Side-chain swaps in a minibinder against a bacterial thioredoxin-like protein

A cysteine, flanked by alanines, lies on a strand running through the binding site of this target, a bacterial thioredoxin-like fold domain-containing protein. The binder is a helical minibinder of 76 residues. Every structure here is a model, and every effect on binding is computed from those models rather than measured.

Target sequence: MELLLIRSEPPCRRCQDTVAVLQAVAEALPGRVTVRVVSTEDAECARYGAVLTPMVVVNGKIACAGTVPVRSGLERLVAAELAR

Starting binder: QSIREKILKALSGEPEYAEEVMELLAKESEEAFEELKELGGQIAFVRIMQIYFENNPDEEIMAEVNEKLMFFFFQN

A model of the two together, with the target as the first chain:
């Protein structure tokens, strides 16, 4: 499973904090979860129609936008998605 | 004025209506979540959040809405 972060370029403090949260979630689930980071300048972002950075995408769905996700909530969401 | 009409005004870029919609979402208004989903799916939610964020946002409201949005789209 891939966790996608869409961030500002250069990254703001919220974007930096969000990367740390995503990496902590991936470390809690080794071999199951990877983290990929793109900037709003990346053409891939066009598919979302609207972006508010930091924006976290899980299984093609927006999990969080404009704020740093709470680690425990994101861990539960990711664990539930893996169990589907 | 219906919740649907408030949402349409908010999506047109009117910040006072975006504020009202965000407060409804933070309070877990089922009608607000369903109307936004019908009008534009997750993109509509991000649009409302963009307008709200640009117009003196309350950080607690932003966090509350994101938490509830997560449950609405992943656990429904």
């Amino acid at each position: 499973m891939e966790l996608l972060l869409i961030r500002s370029e250069p990254p703001c403090r919220r974007c930096q904090d969000t990367v740390a949260v995503l990496q902590a979630v991936a470390e809690a689930l080794p071999g199951r979860v990877t983290v990929r980071v793109v900037s709003t300048e990346d053409a891939e972002c066009a598919r979302y129609g609207a972006v508010l950075t930091p924006m976290v995408v899980v299984n093609g769905k927006i999990a969080c936008a404009g704020t740093v996700p709470v680690r425990s909530g994101l861990e539960r969401l990711v664990a539930a998605e893996l169990a589907r | 004025q219906s919740i649907r009409e408030k949402i349409l005004k908010a999506l047109s870029g009117e910040p006072e209506y975006a504020e009202e919609v965000m407060e409804l979402l933070a309070k877990e208004s089922e009608e607000a979540f369903e109307e936004l989903k019908e009008l534009g799916g997750q993109i509509a939610f991000v649009r409302i959040m963009q307008i709200y964020f640009e117009n003196n946002p309350d950080e607690e409201i932003m966090a509350e809405v994101n938490e509830k949005l997560m449950f609405f789209f992943f656990q429904n």

The binder presents its fourth helix, including Q42, I43, V46, Q50 and F53, mainly to target residues 48 to 52, K61 and I62. Its fifth helix follows the target strand around C64, reaching from target R14 to target L77 and E81. Below, target residues are always marked as such, and all others belong to the binder. Each design is compared with the working design, the best so far, which is initially the starting binder.

1. Q: Does the Q42Y/F74N design gain or lose affinity compared with the starting binder? A: It is predicted to lose a great deal. F74 lies against target V58, K61, I62, A63, L77 and E81, whereas the small, polar N74 reaches only target L77. Y42 stays beside target K61 and I62 but lacks glutamine's hydrogen bond to the latter's backbone. Either loss could matter, and neither swap is kept.

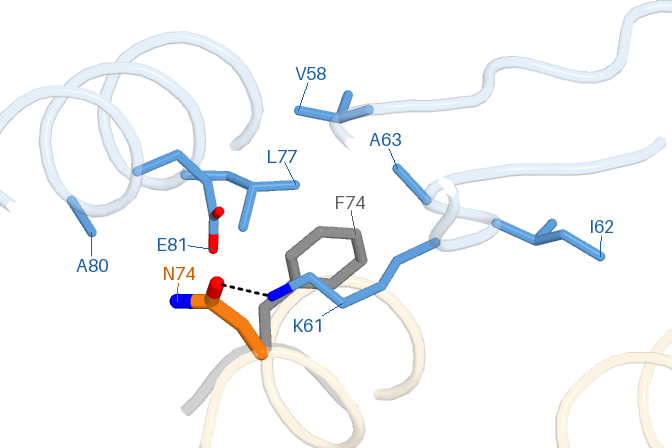
F74N among target V58, I62, A63 and L77, with the old side chain gray, the new one orange and target residues blue. Each close-up shows one of several predicted models, with close polar atoms joined by dashes; a bond that most other predictions lack is treated as absent in the text.

2. Q: Is it correct to say that M70W/F74V outperforms the working design? A: No, it is predicted to underperform. W70 keeps methionine's contact with target L77 and adds target A63, but V74 has no lasting contact at all. Extra bulk one turn away apparently cannot replace the phenylalanine ring.

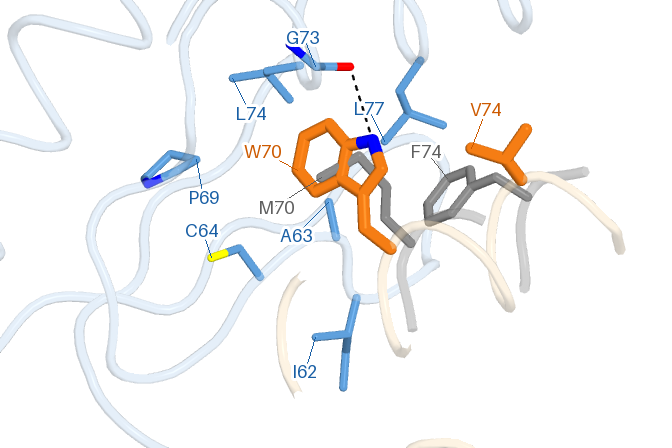
M70W and F74V near target I62, A63 and L77.

3. Q: For binding, is V46A/F53Y an upgrade or a downgrade? A: A predicted downgrade. V46 touches target A50, V51 and I62, while alanine reaches only target A50. Y53 keeps target L52 but loses target R14. Nearby, Q50 gives up its hydrogen bond to the target V51 backbone, although Q42 gains one to target G60. Thinner packing against the target loop may be the cost.

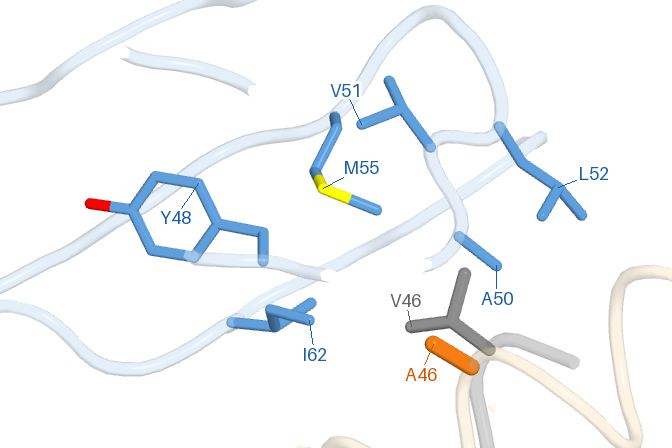
V46A beside target A50, V51, M55 and I62.

4. Q: How would you describe the impact of K37E/F53N on binding? A: Positive, by prediction. F53 lies against target R14 and L52, and the smaller N53 retains only the leucine. Position 37, on the third helix, makes no lasting contact before or after. Elsewhere, M49 meets target A65 and the F73 backbone hydrogen-bonds to target K61, so the helices may settle more snugly. Both swaps enter the working design.

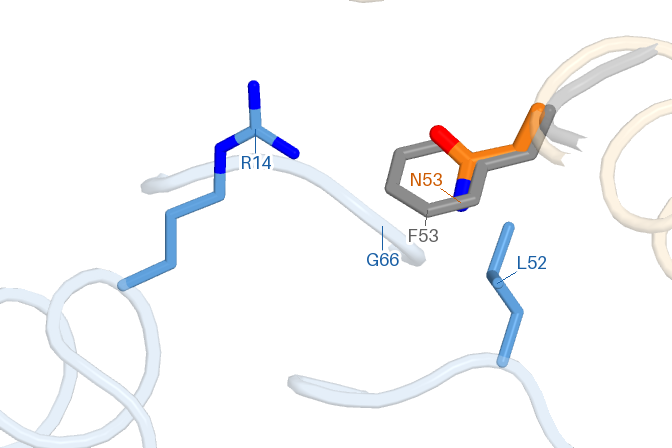
F53N with target R14, L52 and G66.

5. Q: Which direction does affinity move with N53Y/N66I? A: Sharply downward, in the model. N66 hydrogen-bonds to the backbone of target A65, which an isoleucine side chain cannot do, though it touches target C64 and T67. Y53 adds a hydrogen bond to target R14, but M49 and M62 lose their contacts with target A65 and G66. Leaving the strand's backbone without its polar partner is a plausible cause.

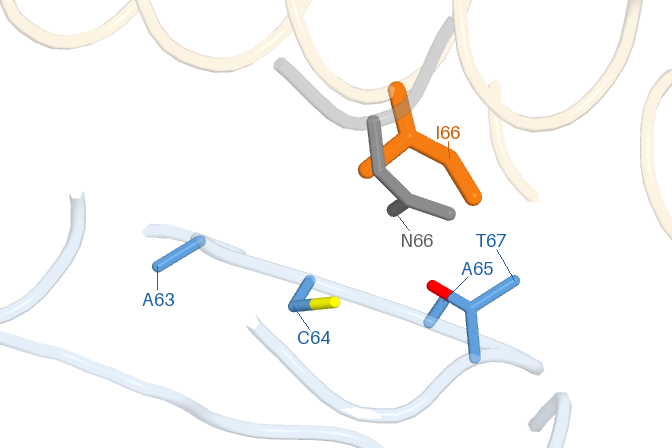
N66I beside target A63, C64, A65 and T67.

6. Q: Does N66D/F73H gain or lose affinity? A: It loses heavily in predicted affinity. D66 keeps the bond to target A65 and adds one to target T67, while H73 bonds to the target I62 backbone in place of target K61. However, the binder shifts, parting N53 from target L52 and M62 from target G66. A charge held against the strand may cost more than the new bond returns.

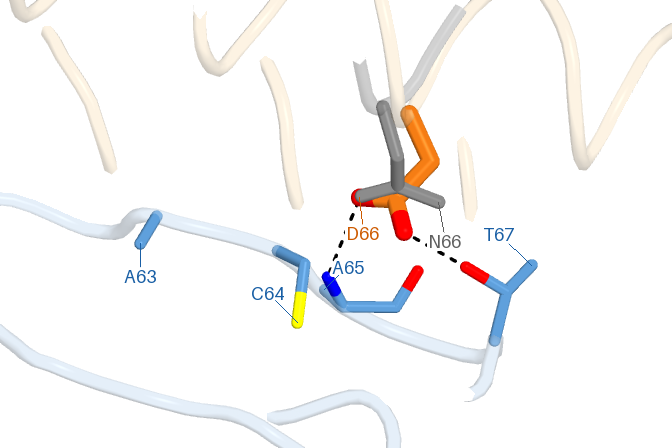
N66D with target A63, C64, A65 and T67.

7. Q: Is it correct that N66E/M70F binds better than the working design? A: No, it is expected to bind far worse. The model cannot place this binder reliably, so its contacts are unknown. A longer, charged side chain may fit poorly where N66 meets target C64 and A65, and a rigid ring may suit target L77 less than flexible methionine does.

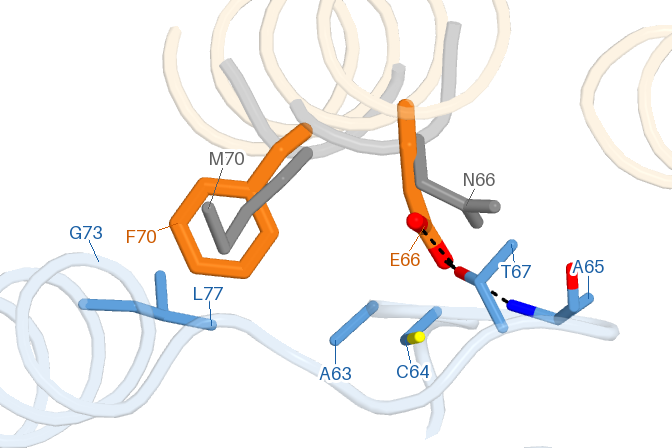
N66E and M70F with target C64, A65 and L77.

8. Q: Is N66I/F74D an upgrade or a downgrade? A: A large predicted downgrade, with no dependable binding arrangement. The swaps remove the amide that bonds to target A65 and put a carboxylate in place of the ring beside target V58, L77 and E81. That largely greasy patch, with an acid at its rim, probably disfavors aspartate.

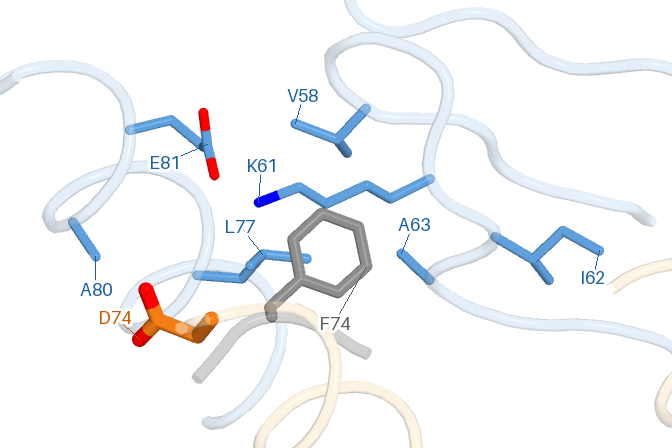
F74D with target V58, A63, L77 and E81.

9. Q: What impact does N53F/N66L have on binding? A: Strongly negative, the model predicts, and the binder's placement is uncertain. Phenylalanine at 53 is compatible with docking in the starting binder, so suspicion falls more on L66. Leucine is close to asparagine in size but cannot make its hydrogen bond to target A65.

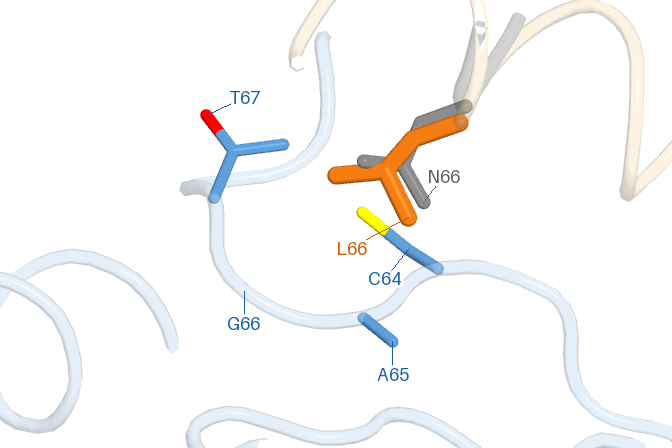
N66L, with the variant laid onto the earlier design's pose, near target C64, A65, G66 and T67.

10. Q: Which way does affinity move with Q50V/I61L? A: Upward, as computed. Q50 hydrogen-bonds to the target V51 backbone, whereas V50 rests against target L52. Position 61 has no lasting target contact as either residue. A compact nonpolar neighbor may suit the target leucine better than a flexible amide, although L61 could contribute indirectly. Both swaps join K37E/F53N in the working design.

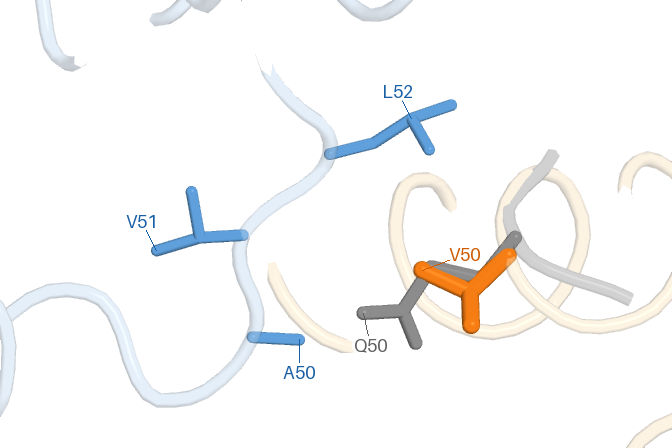
Q50V beside target A50, V51 and L52.

11. Q: Does I43K/E59D gain or lose affinity against this working design? A: It is predicted to lose substantially. I43 touches target G49, and K43 adds target Y48 but brings a charge to that contact. E59 grazes target R14, while the shorter D59 falls out of reach and D58 forms a salt bridge there. M62 moves from target G66 to target L52 and T67, and N66 loses target T67. The lysine, the rearrangement or both could be responsible.

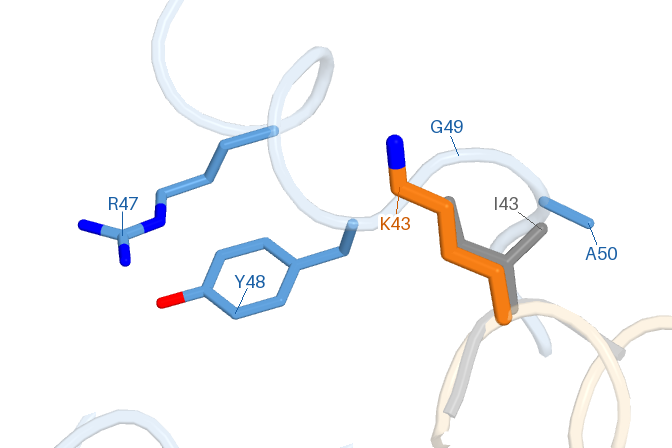
I43K near target R47, Y48, G49 and A50.

12. Q: Is it correct to say that E38K/E59D outperforms the working design? A: No, its predicted binding is weaker. Position 38 has no lasting target contact either way. D59 again leaves target R14 to D58, with the same changes at M62 and N66. The repetition suggests that E59D drives this rearrangement, and the milder loss hints that I43K carries its own penalty in design 11.

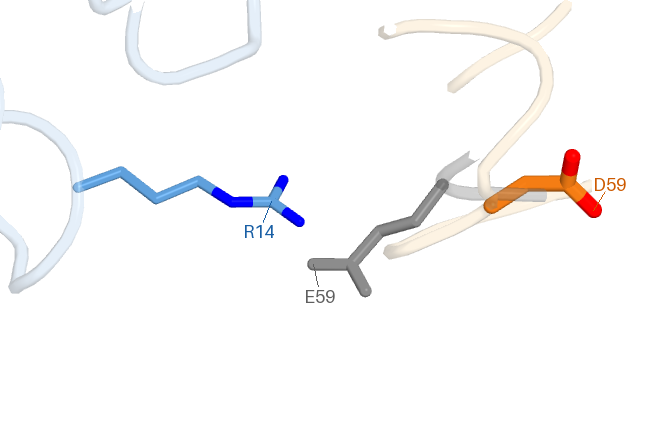
E59D and target R14.

13. Q: For binding, is Q42L/F73A an upgrade or a downgrade? A: A steep downgrade, by prediction. L42 still touches target K61 and I62 but loses glutamine's hydrogen bonds to the backbones of target G60 and I62. A73 preserves the main-chain bond to target K61. I43 also leaves target G49, and target I62 trades F74 for V46. The missing amide is a likely cause, though losing the ring at 73 may also count.

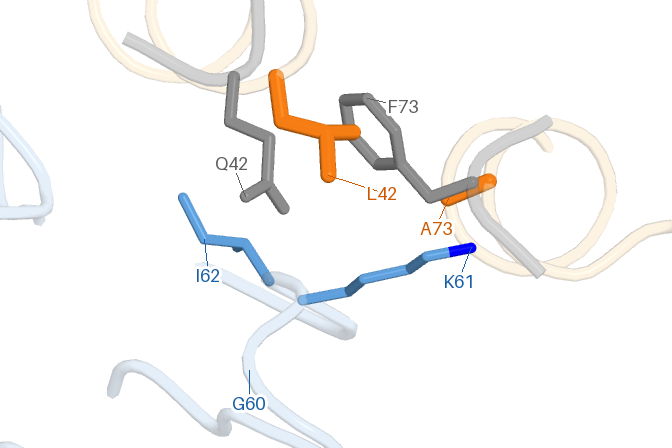
Q42L and F73A beside target G60, K61 and I62.

14. Q: How would you describe the impact of R47V/N66Q? A: Very negative for predicted binding. Position 47 only brushes target A50 as either residue. Q66 bonds to the backbones of target A63 and A65, yet Q42 loses its bond to target G60, and I43 and M49 leave target G49 and A65. The longer amide may satisfy the strand while easing the fourth helix away.

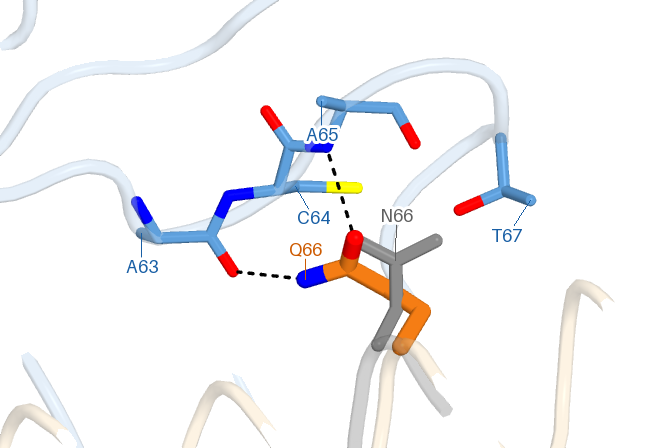
N66Q with target A63, C64, A65 and T67.

15. Q: Which direction does affinity take with N66Y/F73M? A: Far downward in the prediction, which yields no trustworthy complex. F73 bonds to target K61 through its backbone, which methionine also has. The likelier problem is fitting a tyrosine ring where N66 sits against target C64, A65 and T67.

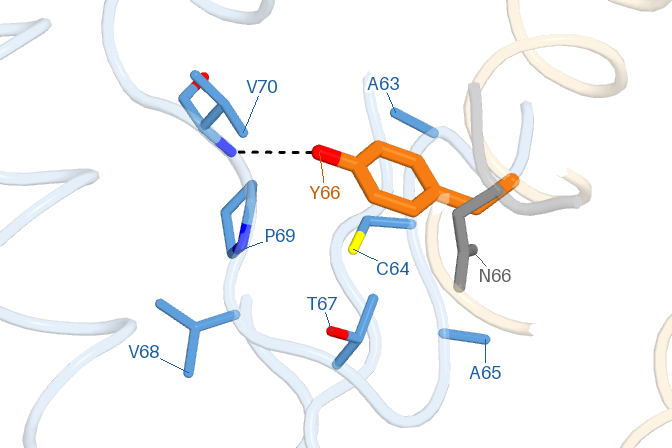
N66Y near target C64, A65, T67 and P69.

16. Q: Does N66T/F74R gain or lose affinity? A: It is expected to lose a lot, and its docking is too uncertain to read contacts from. Threonine may be too short to reproduce asparagine's bond to target A65, while arginine brings a charge where F74 covers target V58, A63 and L77.

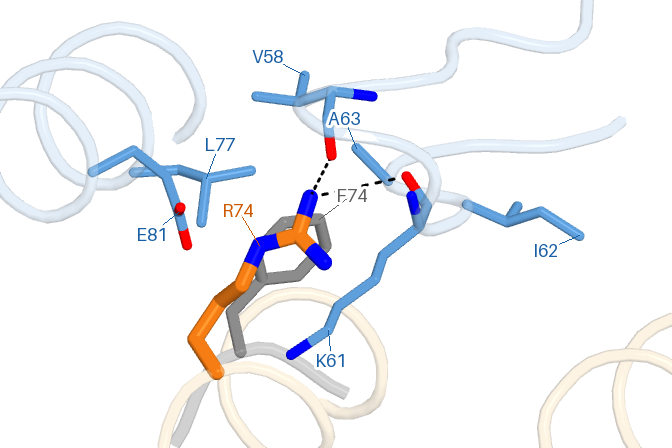
F74R with target V58, K61, L77 and E81.

17. Q: Is it correct that M49D/V50R outperforms the working design? A: No, modelled binding is far poorer, and the binder sits differently. M49 and V50 make nonpolar contacts with target A65 and L52. D49 merely grazes target T67, and R50 lies close to target R14. Lost packing and repulsion between the arginines probably both contribute.

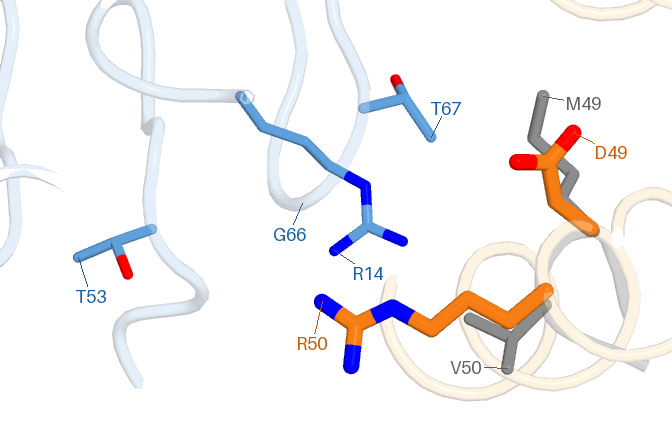
M49D and V50R, with the old binder laid onto the new pose, near target R14, T53, G66 and T67.

18. Q: Is I43N/F74L an upgrade or a downgrade? A: A major predicted downgrade. N43 exchanges contact with target G49 for a hydrogen bond to the target A50 backbone. L74 retains only target L77 from phenylalanine's broad patch, and F73 loses its bond to target K61, although M70 gains target A63. Being hydrophobic may not suffice at 74 without the ring's reach.

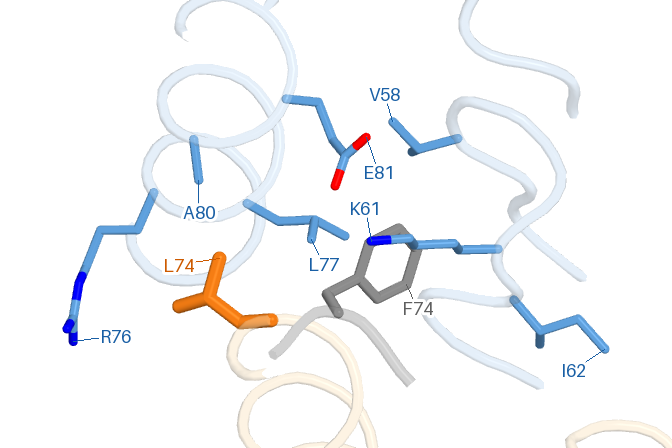
F74L among target V58, K61, I62, L77 and E81.

The best design overall is design 10, which carries K37E/Q50V/F53N/I61L. It is predicted to bind far better than the starting binder, and its interface is modelled with confidence.

Final binder: QSIREKILKALSGEPEYAEEVMELLAKESEEAFEELEELGGQIAFVRIMVIYNENNPDEELMAEVNEKLMFFFFQN

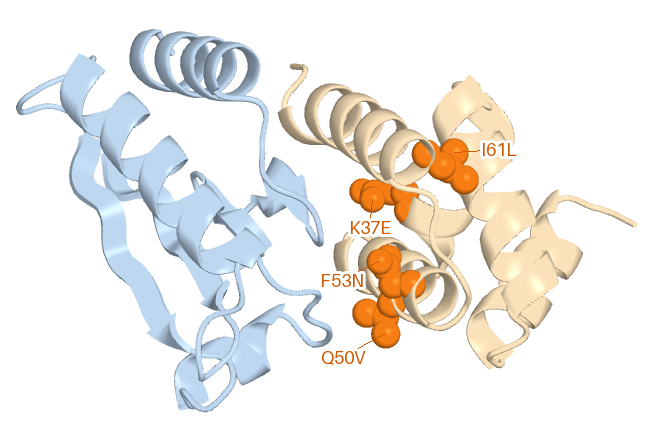
The final complex, with the target pale blue, the binder pale orange and the side chains that differ from the start as orange spheres.

Because the swaps come in pairs, the preference at any single position is an inference. The predictions favor neutral amides that meet the target's backbone: Q42 at target G60 and I62, and N66 at target A65. Every design replacing N66 fares far worse, even when that bond survives, so length and charge both appear to matter. They also favor phenylalanine at 74, spanning the target's strands and the helix bearing target L77.

Around these positions, the favored interface is mostly nonpolar. I43, V46 and V50 line the target loop from G49 to L52, while M49, M62 and M70 meet target A65, G66 and L77 respectively. A small N53 sits beside target L52, and hydrogen bonds run from the F73 backbone to target K61 and from N76 to target R84. The predictions argue against shrinking 46 or 74, removing the amide at 42, shortening E59, and introducing charge at 43, 49, 50, 66 or 74. They also disfavor an added hydrogen bond that comes at the expense of packing along the two helices.